Design review of a minibinder against a BolA family transcriptional regulator

The target was a BolA family transcriptional regulator from Gammaproteobacteria, or possibly one domain of it. Its binding site spanned a helical face, the neighbouring beta strands and nearby loops.

Target sequence: MILETLLRNTLTESLDPSVLDLENESHGHNVPENSETHFRLVIVSQMFDGLSRVGRHQLVYKAADEALQKGVHALAMQCFTESEWAKGPQRLSSPPCKGGMKKDRR

The starting binder was a helical protein of 93 residues: NELKELRRLADRFAERVFNGELSSQSVYAVSGLVKVVTLMEENGLSLDEAFKKSKKHFEGLDLDEVEEELSENLSEDDKKFIKEVFKRIKAVQ

Predicted starting complex, target first:
């Protein structure tokens, strides 16, 4: 959990997210036990306002640079503004990883 | 020119990520393509150089399935470009 903690801290410090859902998904890949190589991220931040989809990913990569250099191989991310997230908590992608279901819609 | 096209398509793919339209492995691949774009923009790398530095982002993915999924609803010219991109990704693995 060393790289997971580093990711969580650097993302928090750089992007001040209101939602930061970070999961280690290394188990689903051909890697040693307890690896920290593949992470899935859902992040909500007002710092994404006005940015293209690529631009949001780039902000996340900038914040996560140290963790990527220290051993994180891949970071699957979904990046929302506050207004986008407020429209519905069910904008999760990747059904195989998170289920992608709209069951919590209220 | 390659950078401009790759950035445009990466943005389109990232929109599909946002809309929940892609498989988990394709979401990883799209993030990797954004890393490639970033390396080309910030470091002046060629496409091949950027893929070499990004190879770990694509390890373990079924690149044929990812290519097929990302190619959905693209023009024929864009499909040709994506096919070439994935050929180069595979060559680095």
């Amino acid at each position: 959990m060393i790289l997971e903690t580093l990711l969580r801290n650097t993302l928090t410090e750089s992007l001040d997210p209101s939602v930061l859902d970070l999961e280690n998904e290394s188990h689903g890949h051909n890697v040693p036990e307890n690896s920290e190589t593949h992470f899935r991220l859902v992040i909500v931040s007002q710092m994404f306002d006005g940015l293209s989809r690529v631009g949001r990913h780039q902000l996340v990569y900038k914040a996560a640079d140290e963790a990527l250099q220290k051993g994180v191989h891949a970071l699957a991310m979904q990046c929302f503004t506050e207004s986008e997230w407020a429209k519905g908590p069910q904008r999760l992608s990747s059904p195989p990883c998170k289920g992608g279901m709209k069951k919590d819609r209220r | 020119n390659e950078l401009k096209e790759l950035r445009r398509l990466a943005d389109r793919f990232a929109e599909r990520v946002f809309n929940g339209e892609l498989s988990s492995q394709s979401v990883y691949a799209v993030s990797g393509l954004v890393k490639v774009v970033t390396l080309m923009e910030e470091n002046g790398l060629s496409l091949d150089e950027a893929f070499k530095k990004s190879k770990k982002h694509f390890e373990g993915l079924d690149l044929d399935e990812v290519e097929e999924e990302l190619s959905e609803n693209l023009s024929e010219d864009d499909k040709k470009f994506i096919k070439e991109v994935f050929k180069r990704i595979k060559a680095v693995q």

In the starting model, binder helix 1 placed D11, A14, E15 and F18 around target R53 and V54. On helix 2, binder Y28 lay against the target's strands, while binder V34, K35 and T38 faced the helix carrying target Q58 and Y61. Binder K56 and H57, on helix 3, reached target H73. All structures and binding outcomes here were estimated by computation, and none was measured in an experiment.

1. The first candidate combined the binder changes R7F and V17K, and it ranked far worse than the starting design. Binder R7 had only grazed the area around target V54, and binder V17 had lightly touched target M77 and Q78. The candidate could not be placed reliably on the target, so contacts did not explain the result.

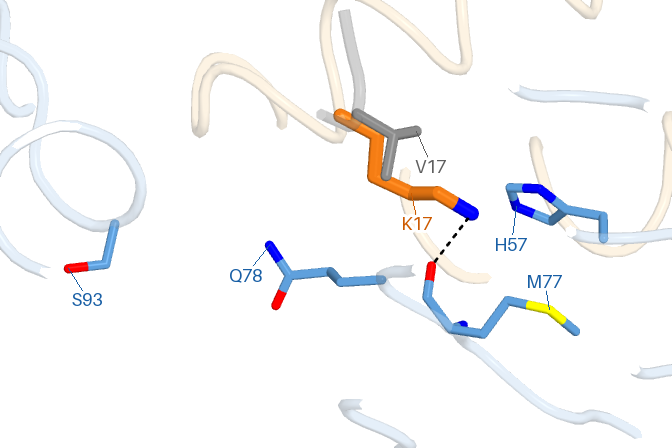
Binder change V17K is shown near target H57, M77 and Q78, with the old side chain gray, the new one orange and target residues blue. Dashes in these pictures mark polar contacts in a single prediction; the description keeps to bonds found in a majority of the models.

2. With V37G and E59K, the binder was far less likely to bind, by the model. Binder V37 had been marginally in contact with target Q58, and binder E59 with target H38 and H73. No dependable pose emerged. Glycine may have destabilised helix 2, but its effect could not be separated from the charge reversal.

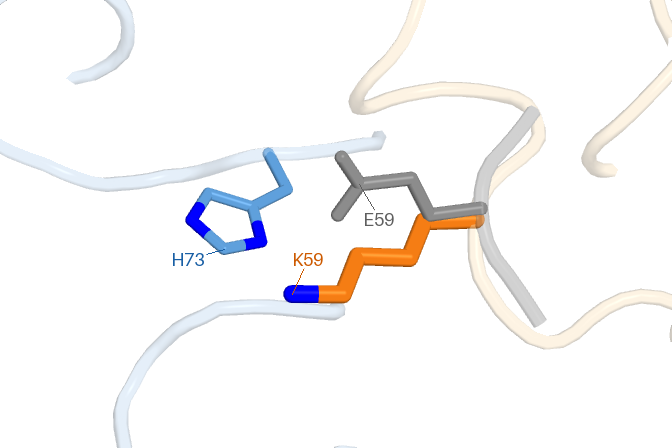
Binder change E59K is shown beside target H73.

3. Predicted affinity decreased sharply with V17R and K56L. Binder V17 had skimmed target M77 and Q78, and binder K56 had rested against target H73, but the new complex was too uncertain to interpret. As in candidate 1, a long, positive side chain at binder position 17 may have fitted poorly, though neither candidate tested it alone.

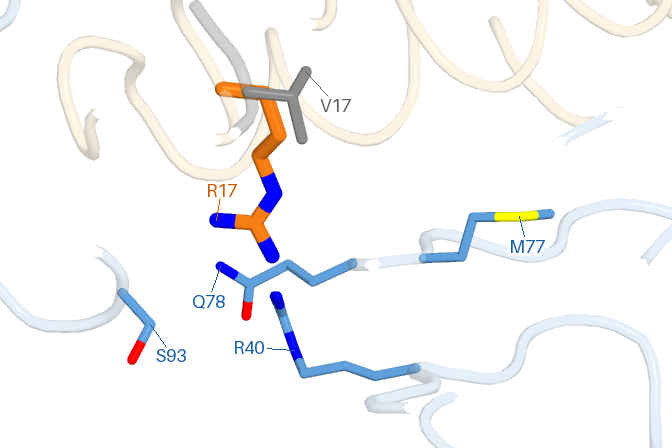
Binder change V17R is shown with target R40, M77 and Q78.

4. The single change Y28M ranked worse than the starting design. Binder Y28 had packed against target H38, F39, A74, L75 and A76, and had hydrogen-bonded to target E25 and the F39 backbone. Methionine retained only the packing on target A74 and A76. New hydrogen bonds elsewhere, including binder S24 to target R40, apparently did not make up for the missing ring and hydroxyl.

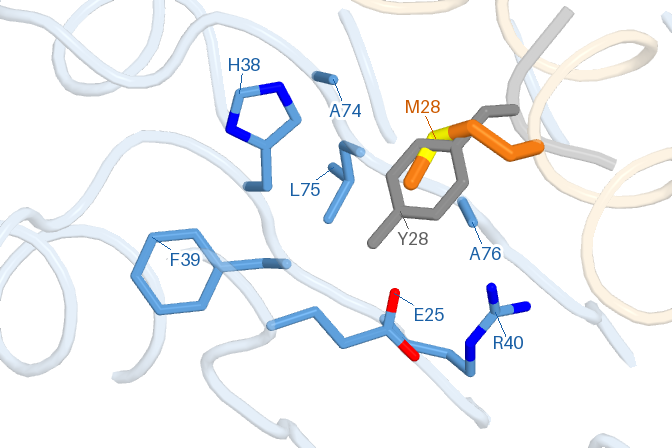
Binder change Y28M is shown among target E25, H38, F39, A74 and A76.

5. A candidate carrying V37F and E59L was inferior by the score. Binder F37 packed on target V54 and Q58, where valine had hardly reached Q58, and binder position 59 stayed peripheral. Binder K56 gained hydrogen bonds to the target backbone, while binder D11 lost its bond to the backbone of target R53. The bulky ring may have disturbed helix 1, although neither change was isolated.

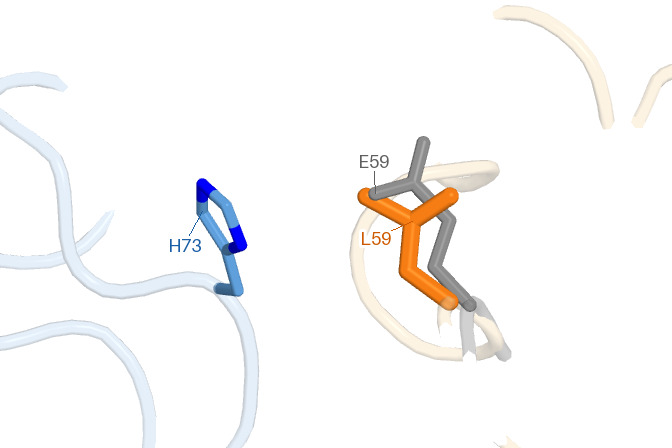
Binder change E59L is shown next to target H73.

6. Pairing Y28F with K56E gave a binder predicted to bind much more weakly. Phenylalanine preserved most of the tyrosine's packing, but lost contact with target L75 and the hydrogen bonds to target E25 and F39. Binder E56 still lay against target H73. The missing hydroxyl was a plausible cause, as was the reversed charge.

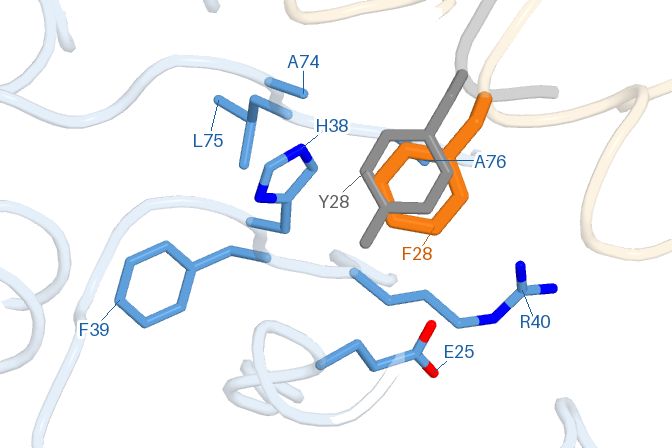
Binder change Y28F is shown with target E25, H38, F39 and L75.

7. Predicted affinity increased with K35M, and this candidate became the best design so far. Binder M35 packed on target Y61 as the lysine had, and binder R7 now settled against target V54. Methionine probably suited the aromatic surface because it offered a similarly long, flexible chain with no charge to desolvate.

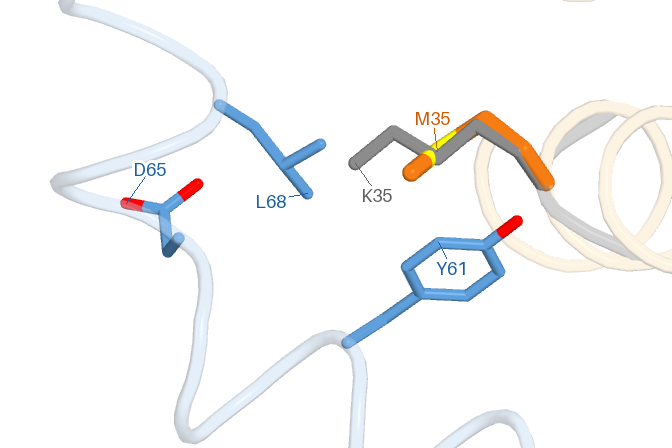
Binder change K35M is shown near target Y61, D65 and L68.

8. Y28M, now made with K35M in place, ranked far worse than the best design so far. The hydrogen bond to target E25 disappeared along with packing on target H38, F39 and L75, leaving only A74 and A76. Binder H57 also traded its packing on target Y61 for A74. Methionine again seemed unable to cover the surface that tyrosine had occupied.

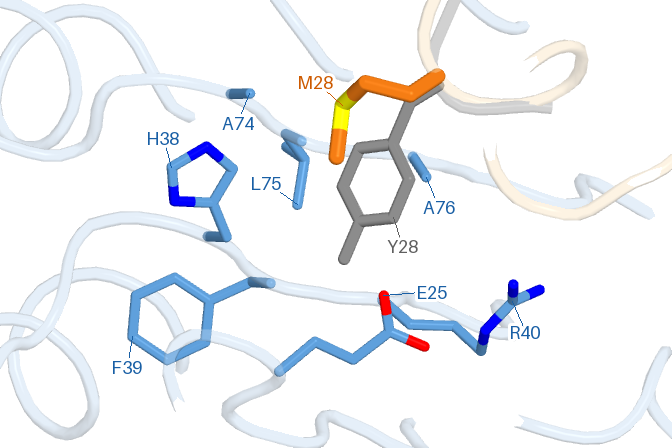
Binder change Y28M is shown against target E25, H38, F39, A74 and L75.

9. Adding Y28M together with E59Q made binding far less likely, by the model. Binder M28 was again confined to target A74 and A76, and binder Q59 had no consistent partner where glutamate had brushed target H73. Binder R7 and V27 lost their packing too. Candidate 8 suggested that Y28M was enough to account for a large decline.

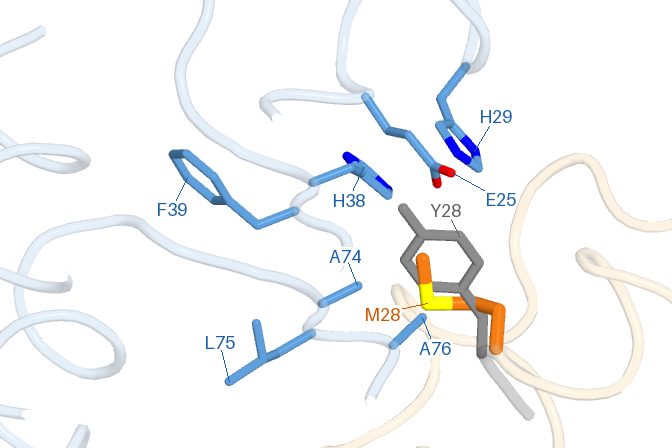
Binder change Y28M is shown with target E25, H29, H38, F39 and A76.

10. The combination of A10W and V17W was markedly inferior by the score. The small original residues had scarcely met the target, whereas binder W10 packed on target R53, V54 and H57, and binder W17 on target H57, A76, M77 and Q78. However, binder D11 lost its hydrogen bonds to the backbone of target R53 and V54, along with its packing on V54. The added bulk may have displaced a polar anchor worth more than the new surface.

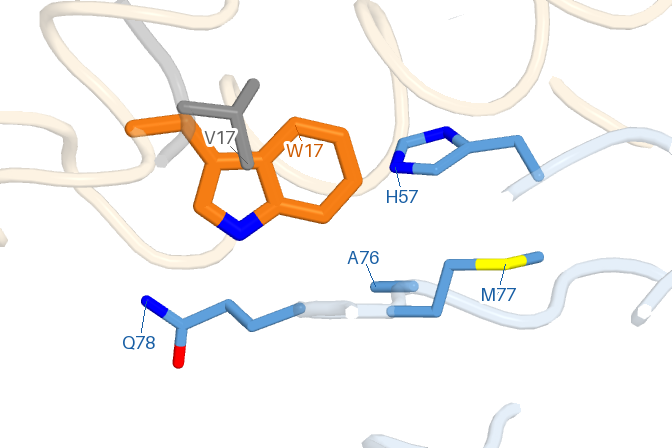
Binder change V17W is shown among target H57, A76, M77 and Q78.

11. With T38V and E69Y, predicted affinity decreased steeply. Binder T38 had hydrogen-bonded to target Q58, which valine could only pack against, and the bond from binder E41 to that glutamine also vanished. Binder E69 had formed a salt bridge with target K98, while tyrosine found no lasting contact. Either set of polar losses could have been responsible.

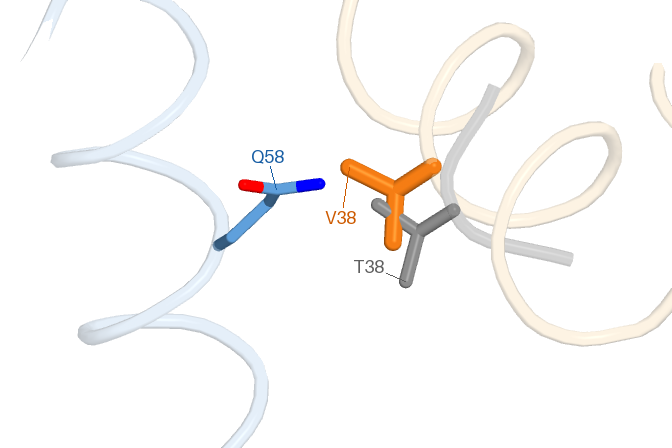
Binder change T38V is shown beside target Q58.

12. The candidate with R7Y and D11E was predicted to bind more tightly, and both changes joined K35M in the best design so far. Binder Y7 packed on target V54 as arginine had. Binder E11 kept the aspartate's packing on V54 and its hydrogen bonds to the backbone of target R53 and V54, and added a bond to target S52. Binder E59 also gained a hydrogen bond to target H73. Glutamate's longer reach may have suited the start of this target helix, where exposed backbone amides can bind a carboxylate, but the credit belonged to the pair.

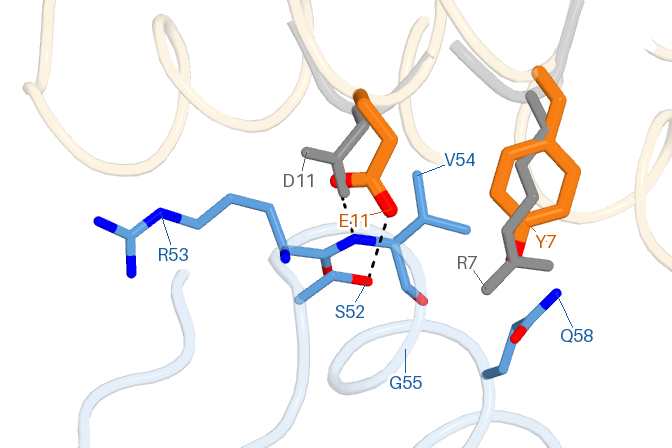
Binder changes D11E and R7Y are shown with target S52, R53 and V54.

13. Introducing V27Q and Y28M produced a candidate that ranked worse. Binder Q27 exchanged valine's packing on target A76 for a hydrogen bond to target R40. Binder M28 touched target H38, A74 and A76, but lacked the tyrosine's hydrogen bonds and its packing on target H29, F39 and L75. Given the earlier results, Y28M was the likelier cause.

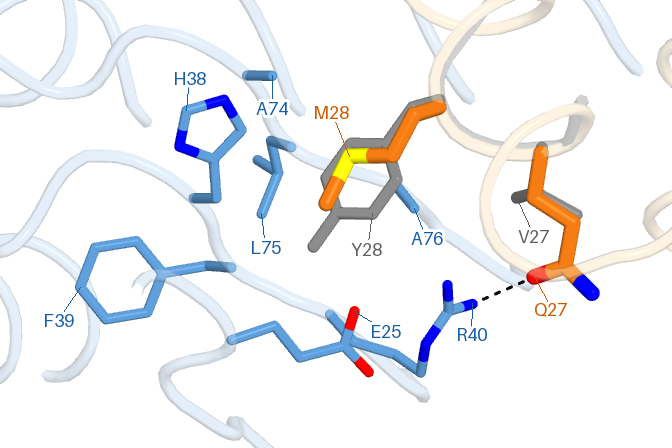
Binder changes Y28M and V27Q are shown near target E25, H38, F39, R40 and A76.

14. Y28M alone, on the same best design so far, was predicted to bind far more weakly. The contacts of binder position 28 shrank to target A74 and A76, and the binder shifted on the target, with binder V27 leaving target A76 and binder H57 rearranging its contacts. The milder decline in candidate 13 suggested that V27Q had partly cushioned the loss of tyrosine.

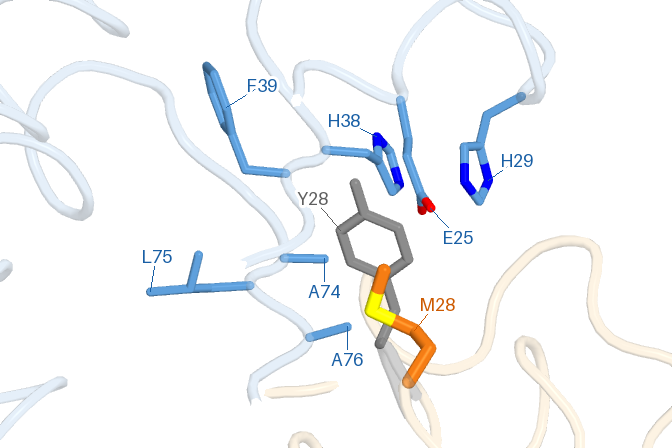
Binder change Y28M is shown among target E25, H29, H38, A74 and A76.

15. V27Q by itself ranked about the same as the best design so far and was not kept. Packing on target A76 again gave way to a hydrogen bond with target R40, and binder E11 gained packing on target S52 and R53. With binder Y28 present, the exchange appeared roughly even.

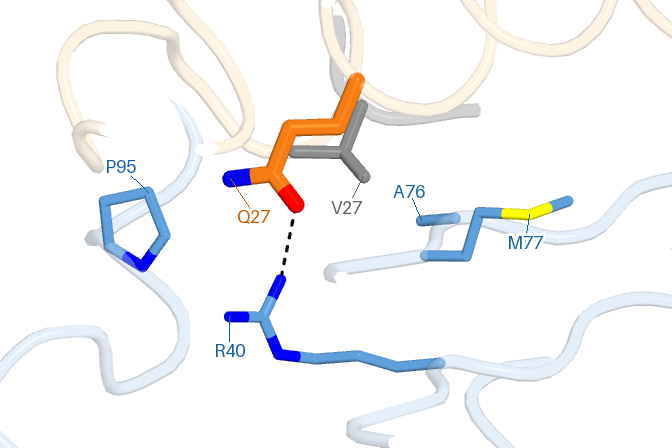
Binder change V27Q is shown with target R40, A76 and M77.

16. M35L was inferior by the score, so methionine stayed. Leucine still packed on target Y61, but binder H57 moved its packing from target Y61 to H73, and binder E59 lost its hydrogen bond to target H73. Since both lysine and leucine ranked below methionine, this position seemed to prefer a side chain that was both uncharged and unbranched.

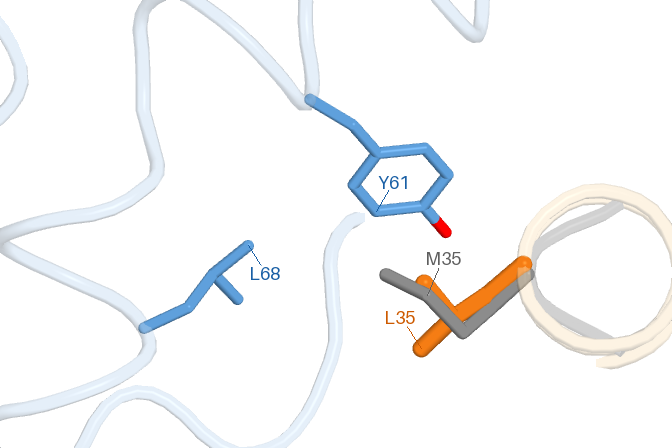
Binder change M35L is shown beside target Y61 and L68.

The best design overall was candidate 12, carrying R7Y, D11E and K35M. It ranked far better than the starting design, and its interface was predicted with confidence.

Final sequence: NELKELYRLAERFAERVFNGELSSQSVYAVSGLVMVVTLMEENGLSLDEAFKKSKKHFEGLDLDEVEEELSENLSEDDKKFIKEVFKRIKAVQ

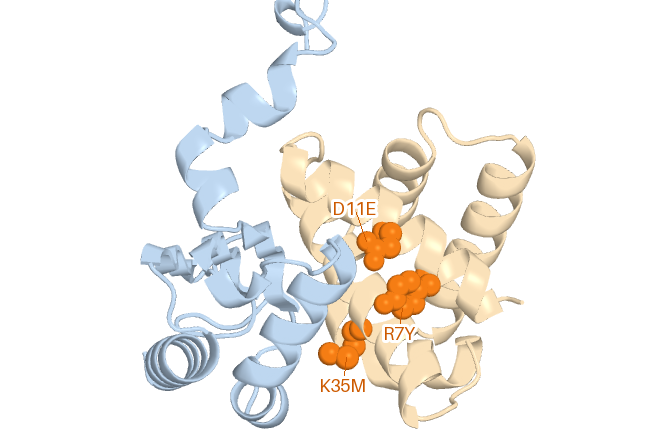
The whole final complex is shown with the target pale blue, the binder pale orange and the side chains changed by R7Y, D11E and K35M as orange spheres.

Against the target's strands, the predictions favored tyrosine at binder position 28, with its ring on the surface around target H38 and A74 to A76 and its hydroxyl available to target E25 and the F39 backbone. Against target Y61, they favored methionine at binder position 35. Around target S52 to V54, they favored binder Y7 and E11 together, combining aromatic packing with a carboxylate on the backbone. Binder position 27 accepted valine or glutamine.

Other parts of the modelled interface were never varied. These included the salt bridge from binder E15 to target R53, the packing of binder F18 on target R53, F80 and E84, and the contacts of binder S31, V34 and H57 around target Y61.

The predictions most clearly disfavored methionine at binder position 28, and also disfavored leucine at 35. Evidence from paired changes alone argued against large or positive residues at binder position 17, tryptophan at 10, phenylalanine at 28, glycine or phenylalanine at 37, and replacing binder K56 or the polar contacts of binder T38 and E69. Overall, the model favored keeping the hydrogen bonds around target E25 and R53 over adding hydrophobic surface at their expense.